Designing an antibody Fv against the Ezakiella protease Prp

A glutamate leads off an unbroken run of five acidic residues at this site, which also takes in a helix and a histidine-bearing loop. The target is Prp, a ribosomal-processing cysteine protease from Ezakiella. All structures and effects on binding described here are computed, and none has been tested experimentally.

Target sequence: MIVVTLFKNEKGFYGFRSQGHAGYDDYGKDIVCAAVSVLTHTVYRSAIVNCQLKKGDYTEKMIEDDDESLMEFISKVQSDDLDLIMRTLLEGVKSLVESYGQFVRLEMEE

Starting heavy and light variable domains: VH: EVQLVESGGGLVQPGGSLRLSCEASEIFFLLYWMNWVRQAPGKGLEWVSIITMFGYTNYADSVKGRFTISRDNSKNTMYLQMNSLRAEDTAVYYCARKMRGRPFDFWGQGTLVTVSS VL: QSVLTQPPSVSAAPGQKVTISCSGSSSNTDLRRLSWYQQLPGTAPKLLIYDASKRASGIPDRFSGSKSGTSATLGITGLQTGDEADYYCGTYDSSLKAWVFGGGTKLTVL

The predicted pose of the binder on its target:
């Protein structure tokens, strides 16, 4: 099970965490894992590049091996552009949950 | 169709350097975790290094600090920079791919590195 | 020593059955994700079995895998002279954070 968590407050969305591992069951799980990975990496890069975030403006945590998969990005700087970028991740994950809800779950955290 | 083609092997003296390349024909190269696995003459397989989709790297203890793995996704190519080479680094170096939690499902044919005086 | 132990060689006549063992050196060796590879003379390794017992695409059903306790087994029935090769088991070792392979087993078809 992959769990994608969006972080939000009254100013909007400001980060995410993707956690979980691909179970070794079927080919379909590989596709979902790849889709989540591309979505989260794209949104991570877009937040830094397009919101012009500097090294001190955010925290990140990445663990990537066969046992653990964790990607966490939290911005200390909020903007309408960042909110839109995080909402793009939200919509992408919603689409995956609609078709592949047994492999991926969406959560919100305030 | 998947093809992995290694290059850059050759004869080098101890203490020397070589850079290996692995060129992939795979259109989804970005999604694969790329690996080097080596095999000394008459010996078994030894995992050497991994680079994941997002650039996380790890190394076998025997090469840590001497070898550097990298990738250029725009060229569908992975590299292994080998420095401070030793006789025990003599091997055929295979490029092998996997995804998270999956085995090595495709291997190149290998490139020979010989470290000898 | 190797985390995964294989016999150095096995032999059998054409048409017979052979088994090749792969034993983990500790309880932390994850045999659930163990894979088997065939290396024909002068060629690259080829994936045969993954998840201890599942055949890779295109692998005939005379190749099989199983696990019990700290040991995994590759079974080959209906031996052919073309099966003469080196066979390796491999898995991810969580404590080493590295892939490990067994020492290999040379199969001779007499």
């Amino acid at each position: 099970m992959i769990v994608v968590t969006l972080f939000k407050n009254e100013k909007g969305f400001y980060g995410f965490r993707s956690q979980g591992h691909a179970g070794y069951d079927d080919y379909g799980k590989d596709i979902v894992c790849a889709a989540v990975s591309v979505l989260t990496h794209t949104v991570y890069r877009s937040a830094i590049v397009n919101c012009q975030l500097k090294k001190g403006d955010y925290t990140e945590k990445m663990i990537e091996d066969d046992d653990e998969s964790l990607m966490e990005f939290i911005s200390k700087v909020q903007s309408d552009d960042l909110d839109l970028i995080m909402r793009t991740l939200l919509e992408g994950v919603k689409s995956l949950v609609e078709s592949y809800g047994q492999f991926v779950r969406l959560e919100m955290e305030e | 169709e998947v093809q992995l083609v290694e290059s850059g092997g050759g004869l080098v003296q101890p203490g020397g350097s070589l850079r290996l390349s692995c060129e992939a024909s795979e259109i989804f190269f970005l999604l694969y975790w790329m690996n080097w696995v080596r095999q000394a003459p008459g010996k078994g397989l030894e995992w050497v290094s991994i680079i994941t989709m997002f650039g996380y790297t790890n190394y076998a203890d025997s090469v840590k600090g001497r070898f550097t793995i990298s990738r250029d996704n725009s060229k569908n190519t992975m590299y292994l920079q080998m420095n401070s080479l030793r006789a025990e680094d003599t091997a055929v170096y295979y490029c092998a791919r996997k995804m998270r939690g999956r085995p090595f499902d495709f291997w190149g044919q290998g490139t020979l590195v010989t470290v000898s005086s | 020593q190797s985390v995964l132990t294989q016999p150095p060689s096995v032999s059998a006549a054409p048409g017979q059955k052979v088994t090749i063992s792969c034993s983990g050196s500790s309880s932390n060796t994850d045999l659930r994700r163990l894979s088997w590879y065939q290396q024909l003379p002068g060629t690259a390794p080829k994936l045969l079995i993954y998840d201890a017992s599942k055949r890779a695409s295109g692998i005939p059903d005379r190749f099989s895998g199983s696990k019990s306790g700290t040991s995994a087994t590759l079974g080959i029935t209906g031996l052919q002279t073309g099966d003469e090769a080196d066979y390796y088991c491999g898995t991810y070792d969580s404590s080493l954070k590295a892939w490990v392979f067994g020492g290999g087993t040379k199969l001779t078809v007499l």

Numbering is sequential along each chain. Binder residues are labelled heavy or light, and all others belong to the target. Each mutant is made from, and compared with, the best design so far, called the working design. Initially this is the starting Fv, which the modelling cannot place reliably on the target.

The first mutant has aspartate in place of heavy Trp33 and tyrosine in place of light Ser94, neither of which has known contacts. It is predicted to be a worse binder than the working design. Its placement is also uncertain, so any explanation is tentative, though added negative charge seems ill suited to an acidic site.

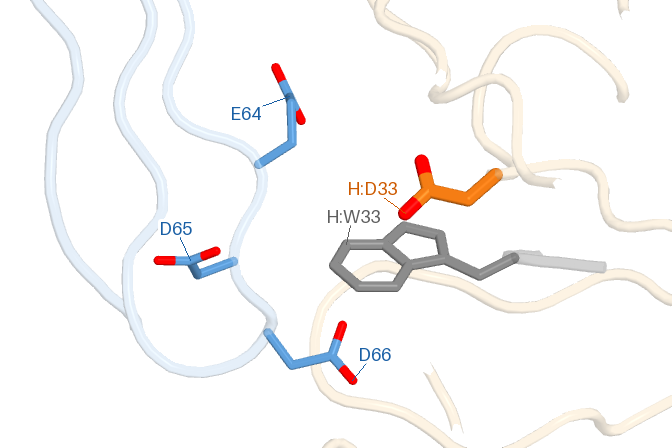
Aspartate in place of heavy Trp33 with target Glu64, Asp65 and Asp66; close-ups show the old side chain gray, the new one orange and target residues blue. The close-ups each come from a single predicted structure, whose polar contacts are dashed; some don't hold up in repeat predictions, and the text doesn't count them.

Next come serine in place of heavy Lys98 and lysine in place of heavy Arg102, both in CDR-H3 and without established partners. The predicted consequence for complex formation is a loss. No dependable binding mode emerges, and the removal of a positive charge is only a possible cause.

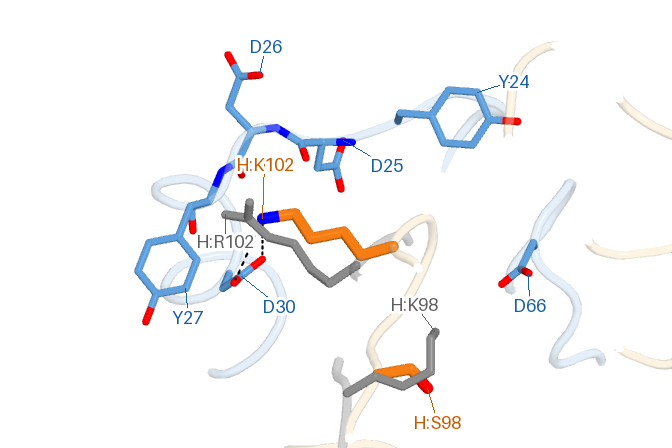
Serine in place of heavy Lys98 and lysine in place of heavy Arg102, with target Tyr24 through Tyr27, Asp30 and Asp66.

Histidine in place of heavy Gly101 adds a side chain to CDR-H3, again where contacts are undefined. This edit compromises the predicted affinity. The complex stays unresolved, but the loop may need glycine's small size or flexibility.

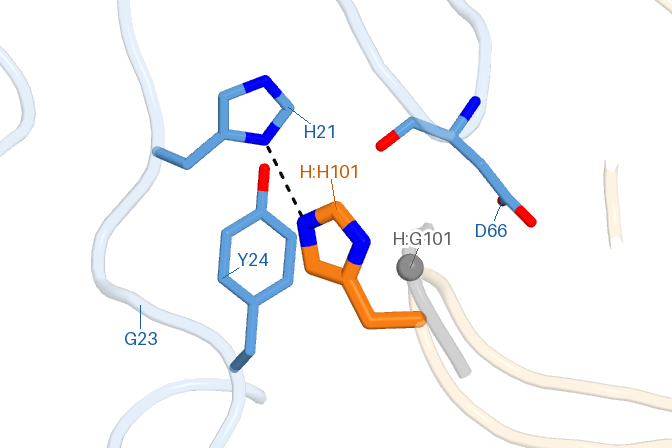
Histidine in place of heavy Gly101, with target His21, Gly23, Tyr24 and Asp66.

Another mutant combines histidine in place of heavy Trp33, arginine in place of heavy Gly101 and tyrosine in place of light Lys54, all without known partners. It is expected to bind less well than the working design. There are still no trustworthy contacts to explain the result.

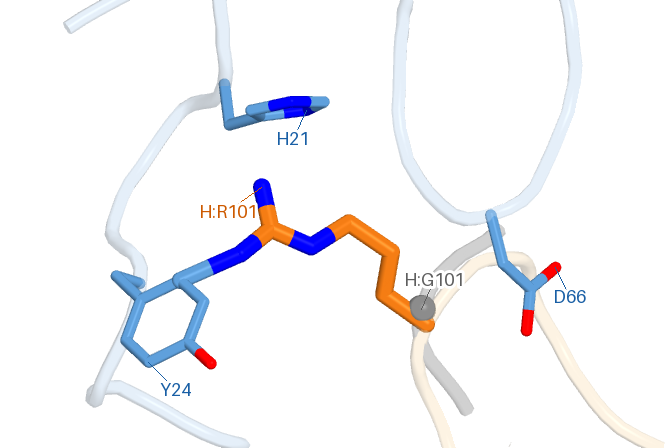
Arginine in place of heavy Gly101, with target His21, Tyr24 and Asp66.

Phenylalanine in place of heavy Leu30 enlarges a hydrophobic CDR-H1 residue whose contacts are unknown. The computed effect on binding is a gain, and this becomes the working design. The Fv now takes a defined position, with the new ring against Val38 on the target helix. The larger side chain probably reaches a nonpolar patch that helps settle the complex.

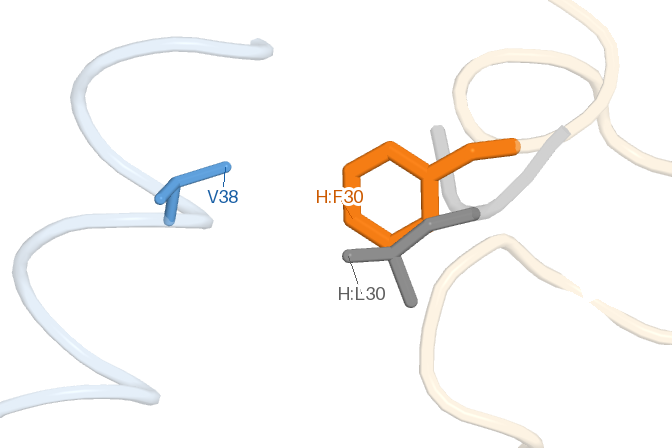
Phenylalanine in place of heavy Leu30, with target Val38.

The following mutant has leucine in place of heavy Tyr56, proline in place of heavy Arg102 and asparagine in place of light Lys97. The tyrosine rests on Glu64, while the arginine and lysine form salt bridges with Asp30 and Asp65 respectively. Together the edits severely compromise predicted affinity. The Fv loses its defined position, plausibly because charge pairs are removed, although the lost ring or the proline's constraint on the backbone could also matter.

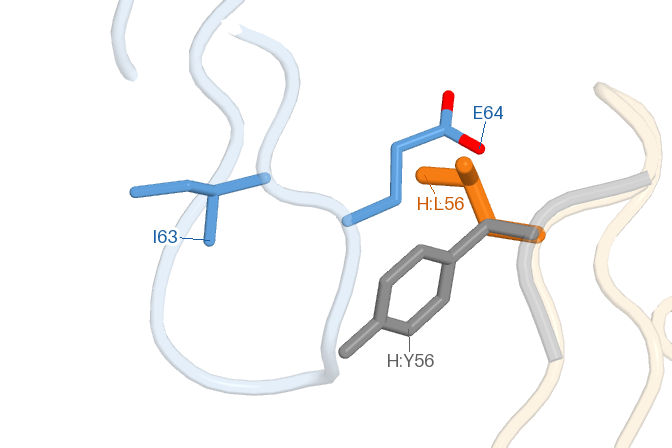
Leucine in place of heavy Tyr56, overlaid on the earlier design's pose, with target Ile63 and Glu64.

Methionine in place of heavy Leu31 comes with glycine in place of light Lys54 and glutamate in place of light Tyr92. The leucine only grazes Ala34 and the lysine Asp25, whereas the tyrosine lies across Asp65, Asp66 and Asp67. This variant is predicted to be a far worse binder, and it cannot be placed reliably. A carboxylate facing a row of aspartates is the likeliest problem, though that edit is not tested alone.

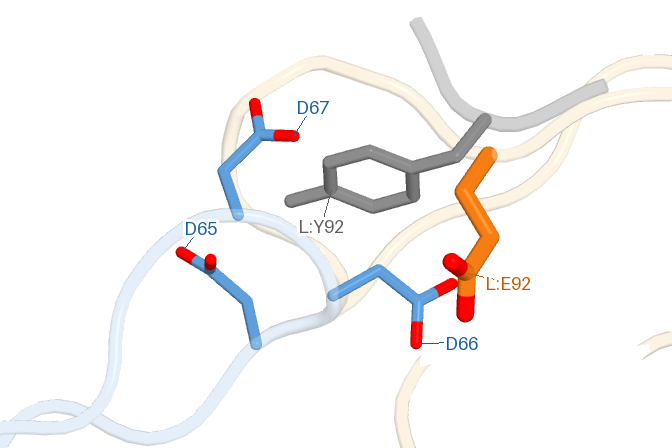
Glutamate in place of light Tyr92, overlaid on the earlier design's pose, with target Asp65, Asp66 and Asp67.

Next are arginine in place of heavy Phe54, tryptophan in place of light Tyr92 and arginine in place of light Lys97. The phenylalanine, in CDR-H2, sits against Ser37, Val38 and His41; the other two, in CDR-L3, make the aspartate contacts just described. The modelled consequence is a large gain in binding, and all three edits enter the working design.

Heavy Arg54 lies along Ser37, His41, Met62 and Met71, hydrogen bonds to Thr40 and Ser69, and forms a salt bridge with Glu64. Light Trp92 keeps the aspartate packing and adds a hydrogen bond to Asp67, while light Arg97 pairs with both Asp65 and Glu68. Elsewhere, heavy Met53 settles on Ser37 and Val38, heavy Tyr56 reaches Ile63, and heavy Met99 leaves Asp30. Arginine's long stem and charged tip appear to suit the mixed surface between helix and strands, but the gain belongs to the edits jointly.

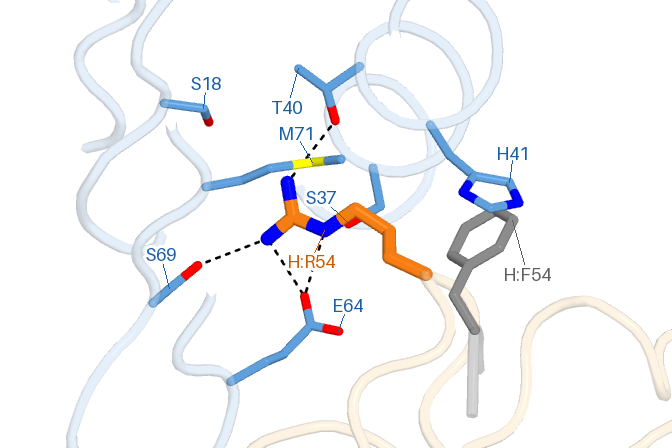
Arginine in place of heavy Phe54, with target Ser18, Ser37, Thr40, His41, Glu64, Ser69 and Met71.

A further mutant has lysine in place of heavy Tyr56, histidine in place of heavy Arg102 and lysine in place of light Trp92. The tyrosine covers Met62 through Glu64, the arginine pairs with Asp30, and the tryptophan covers Asp65 through Asp67. Predicted affinity falls sharply, and no stable placement remains. Lysines apparently cannot make up for losing broad rings and an arginine, even on this acidic surface.

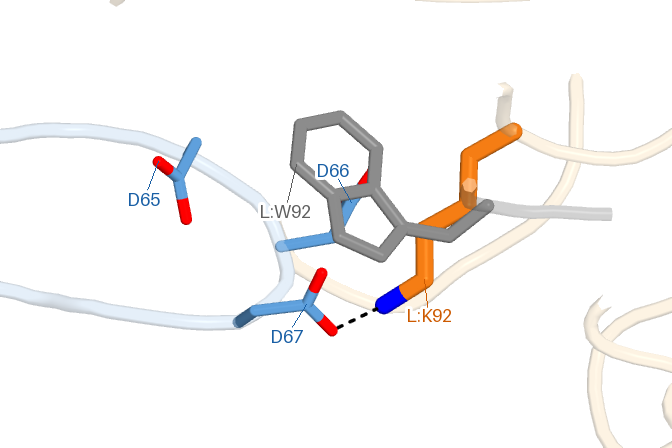
Lysine in place of light Trp92, with target Asp65, Asp66 and Asp67.

Glutamate in place of heavy Arg54 is paired with asparagine in place of heavy Arg100. Both arginines form salt bridges with Glu64, and heavy Arg100 also touches His21 and hydrogen bonds to Ser69 and the backbone of Asp65 and Glu68. The mutant is expected to bind far worse than the working design. Its position becomes uncertain, probably because Glu64 loses these partners and faces a like charge instead.

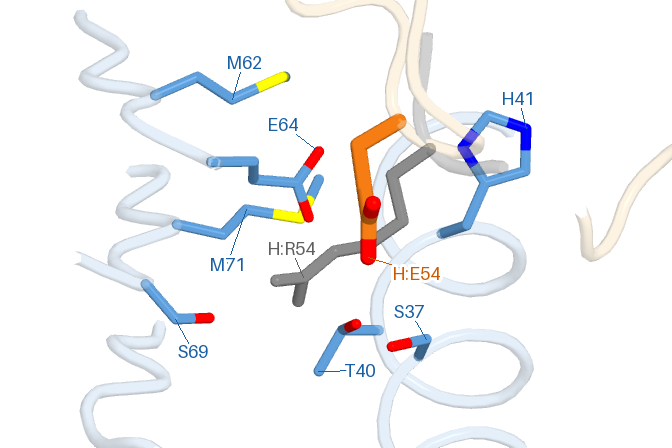
Glutamate in place of heavy Arg54, with target Ser37, Thr40, His41, Met62, Glu64, Ser69 and Met71.

Asparagine in place of heavy Arg54, which spans the helix and Glu64, comes with valine in place of light Arg97, the partner of Asp65 and Glu68. The predicted result for complex formation is a large loss. Again the Fv has no settled position. Both replacements are neutral, suggesting that losing reach and positive charge is damaging even without adding an acid.

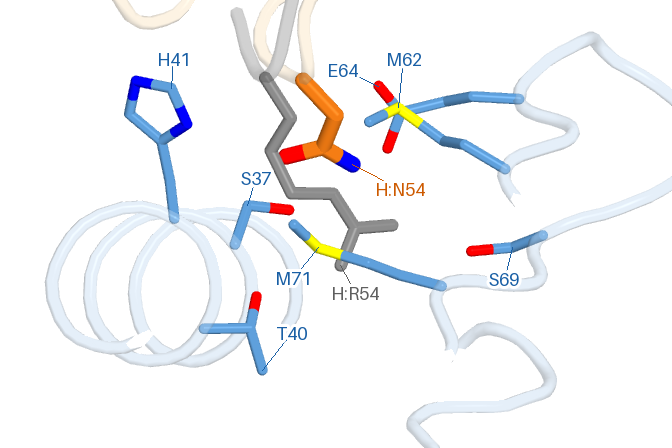
Asparagine in place of heavy Arg54, overlaid on the earlier design's pose, with target Ser37, Thr40, His41, Met62, Glu64, Ser69 and Met71.

The next mutant has asparagine in place of heavy Arg100, tyrosine in place of heavy Arg102 and tyrosine in place of light Trp92. The old residues engage, respectively, His21 and the stretch from Glu64 to Ser69, Asp30, and the aspartate row. These edits greatly weaken the computed affinity. A complex is still modelled: heavy Asn100 hydrogen bonds to His21, heavy Tyr102 touches Lys29 and hydrogen bonds to Asp30, and light Tyr92 covers the aspartates and bonds to Asp65. Neutral hydrogen bonds seem a poor exchange for the arginines' salt bridges.

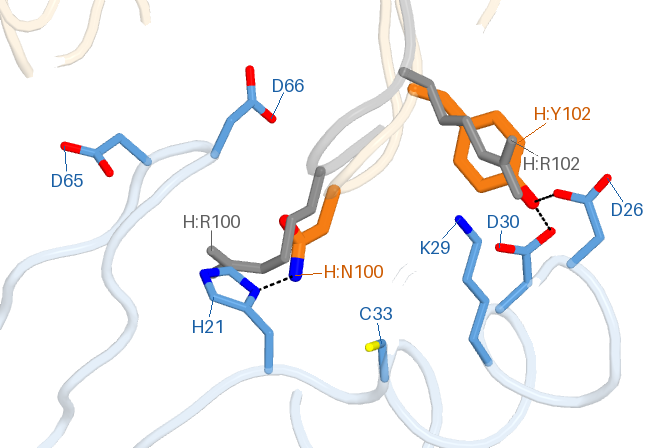
Asparagine in place of heavy Arg100 and tyrosine in place of heavy Arg102, with target His21, Asp26, Lys29, Asp30, Cys33, Asp65 and Asp66.

Tyrosine in place of heavy Phe30 is combined with tryptophan in place of heavy Tyr56 and histidine in place of light Ser94. Beforehand, the phenylalanine touches Val38, the tyrosine covers Met62 through Glu64, and the serine hydrogen bonds to Asp67. This variant is predicted to be a better binder and becomes the working design. Heavy Tyr30 keeps Val38 and adds packing and a hydrogen bond with His41. Heavy Trp56 extends to Asp65 and bonds to the Met62 backbone, and light His94 both bonds to and rests on Asp67. Each preserves a contact while adding to it, which may explain their shared gain.

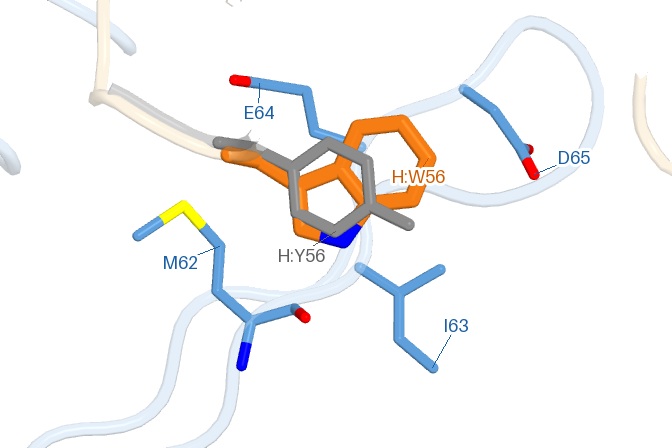
Tryptophan in place of heavy Tyr56, with target Met62, Ile63, Glu64 and Asp65.

Phenylalanine in place of heavy Arg54 comes with proline in place of heavy Arg100. The former arginine bonds to Thr40, Ser69 and Glu64; the latter now lies on His21 and Tyr24 and bonds to Ser69 and the backbone of Asp65 and Glu68. The modelled effect on binding is a large loss. The ring packs on Ser37, His41, Glu64 and Met71 without polar bonds, and the proline only brushes His21, Asp30 and Asp66. Heavy Tyr30 also loses its bond to His41, and light Arg33 its salt bridge with Asp66. Packing alone seems insufficient here.

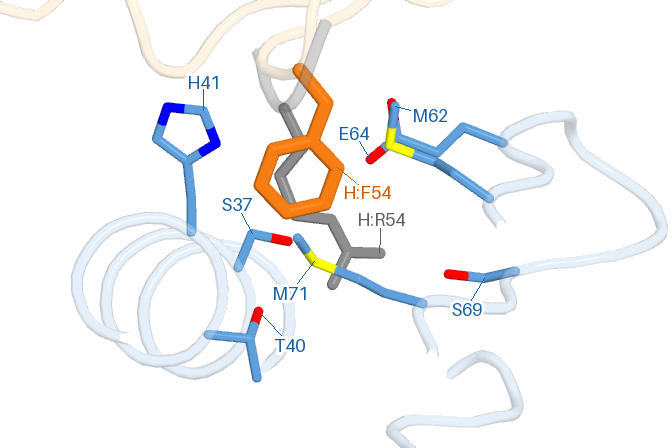
Phenylalanine in place of heavy Arg54, with target Ser37, Thr40, His41, Met62, Glu64, Ser69 and Met71.

Leucine in place of heavy Tyr30 and phenylalanine in place of heavy Arg54 restore two starting residues. The tyrosine holds Val38 and His41, and the arginine links the helix to the strands. Predicted affinity is badly compromised. The leucine makes no consistent contact, and the phenylalanine touches only Val38 and His41. Heavy Arg100 is retained this time, so the loss points to the importance of the edited pair along the helix.

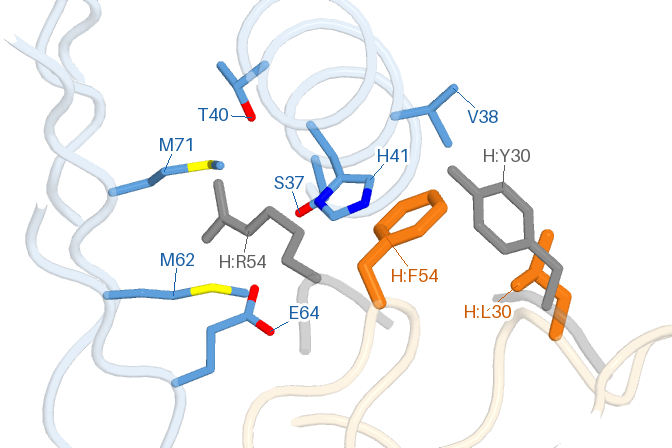
Leucine in place of heavy Tyr30 and phenylalanine in place of heavy Arg54, with target Ser37, Val38, Thr40, His41, Met62, Glu64 and Met71.

Arginine in place of heavy Lys98, which pairs with Asp66, comes with valine in place of light Thr29, a CDR-L1 residue with no lasting target contact. The mutant is expected to bind better than the working design, and both edits are kept. The salt bridge persists and the valine likewise stays off the target. Heavy Arg100 gains hydrogen bonds to His21 and the Asp66 backbone and packs on Asp66, giving up its bonds to Ser69 and the Asp65 backbone. Light Arg33 loses a bond to the Asp66 backbone. This rearrangement may help, but the contacts do not clearly explain the gain.

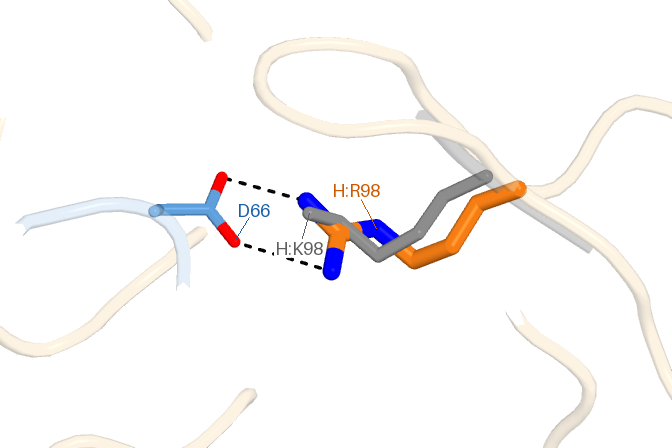
Arginine in place of heavy Lys98, with target Asp66.

That mutant is the best design overall, with a confidently modelled interface and far better predicted binding than the start. It carries heavy Tyr30, Arg54, Trp56 and Arg98, and light Val29, Trp92, His94 and Arg97.

Final sequences: VH: EVQLVESGGGLVQPGGSLRLSCEASEIFFYLYWMNWVRQAPGKGLEWVSIITMRGWTNYADSVKGRFTISRDNSKNTMYLQMNSLRAEDTAVYYCARRMRGRPFDFWGQGTLVTVSS VL: QSVLTQPPSVSAAPGQKVTISCSGSSSNVDLRRLSWYQQLPGTAPKLLIYDASKRASGIPDRFSGSKSGTSATLGITGLQTGDEADYYCGTWDHSLRAWVFGGGTKLTVL

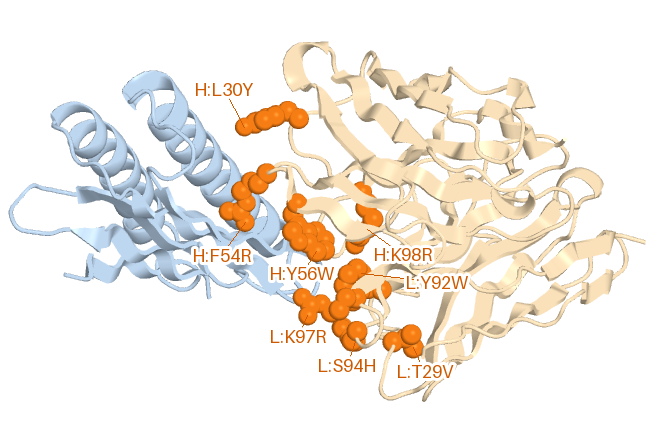
The whole final complex, with the target pale blue, the binder pale orange and side chains that differ from the start as orange spheres.

The predictions favor a binder that meets the target's acids with arginines: heavy Arg54 at Glu64, heavy Arg98 at Asp66, heavy Arg102 at Asp30, light Arg32 at Asp25, and light Arg97 at Asp65, Asp67 and Glu68. Heavy Arg54 also reaches Thr40 and Ser69, while heavy Arg100 hydrogen bonds to the loop bearing His21 and Tyr24. They also favor aromatic rings, especially those able to hydrogen bond: heavy Tyr30 at His41, heavy Trp33 and Trp56 along the Glu64 strand, and light Trp92 and His94 at the aspartate row. Heavy Met53 supplies hydrophobic packing on the helix, and heavy Gly101 bonds to Asp66 through its backbone.

Most edits are tested in groups, so these patterns are firmer than any single assignment. On that evidence, the predictions favor keeping heavy Gly101 and avoiding new carboxylates opposite the acidic run, shorter or neutral replacements for the interface arginines, and lysines in place of the packing rings.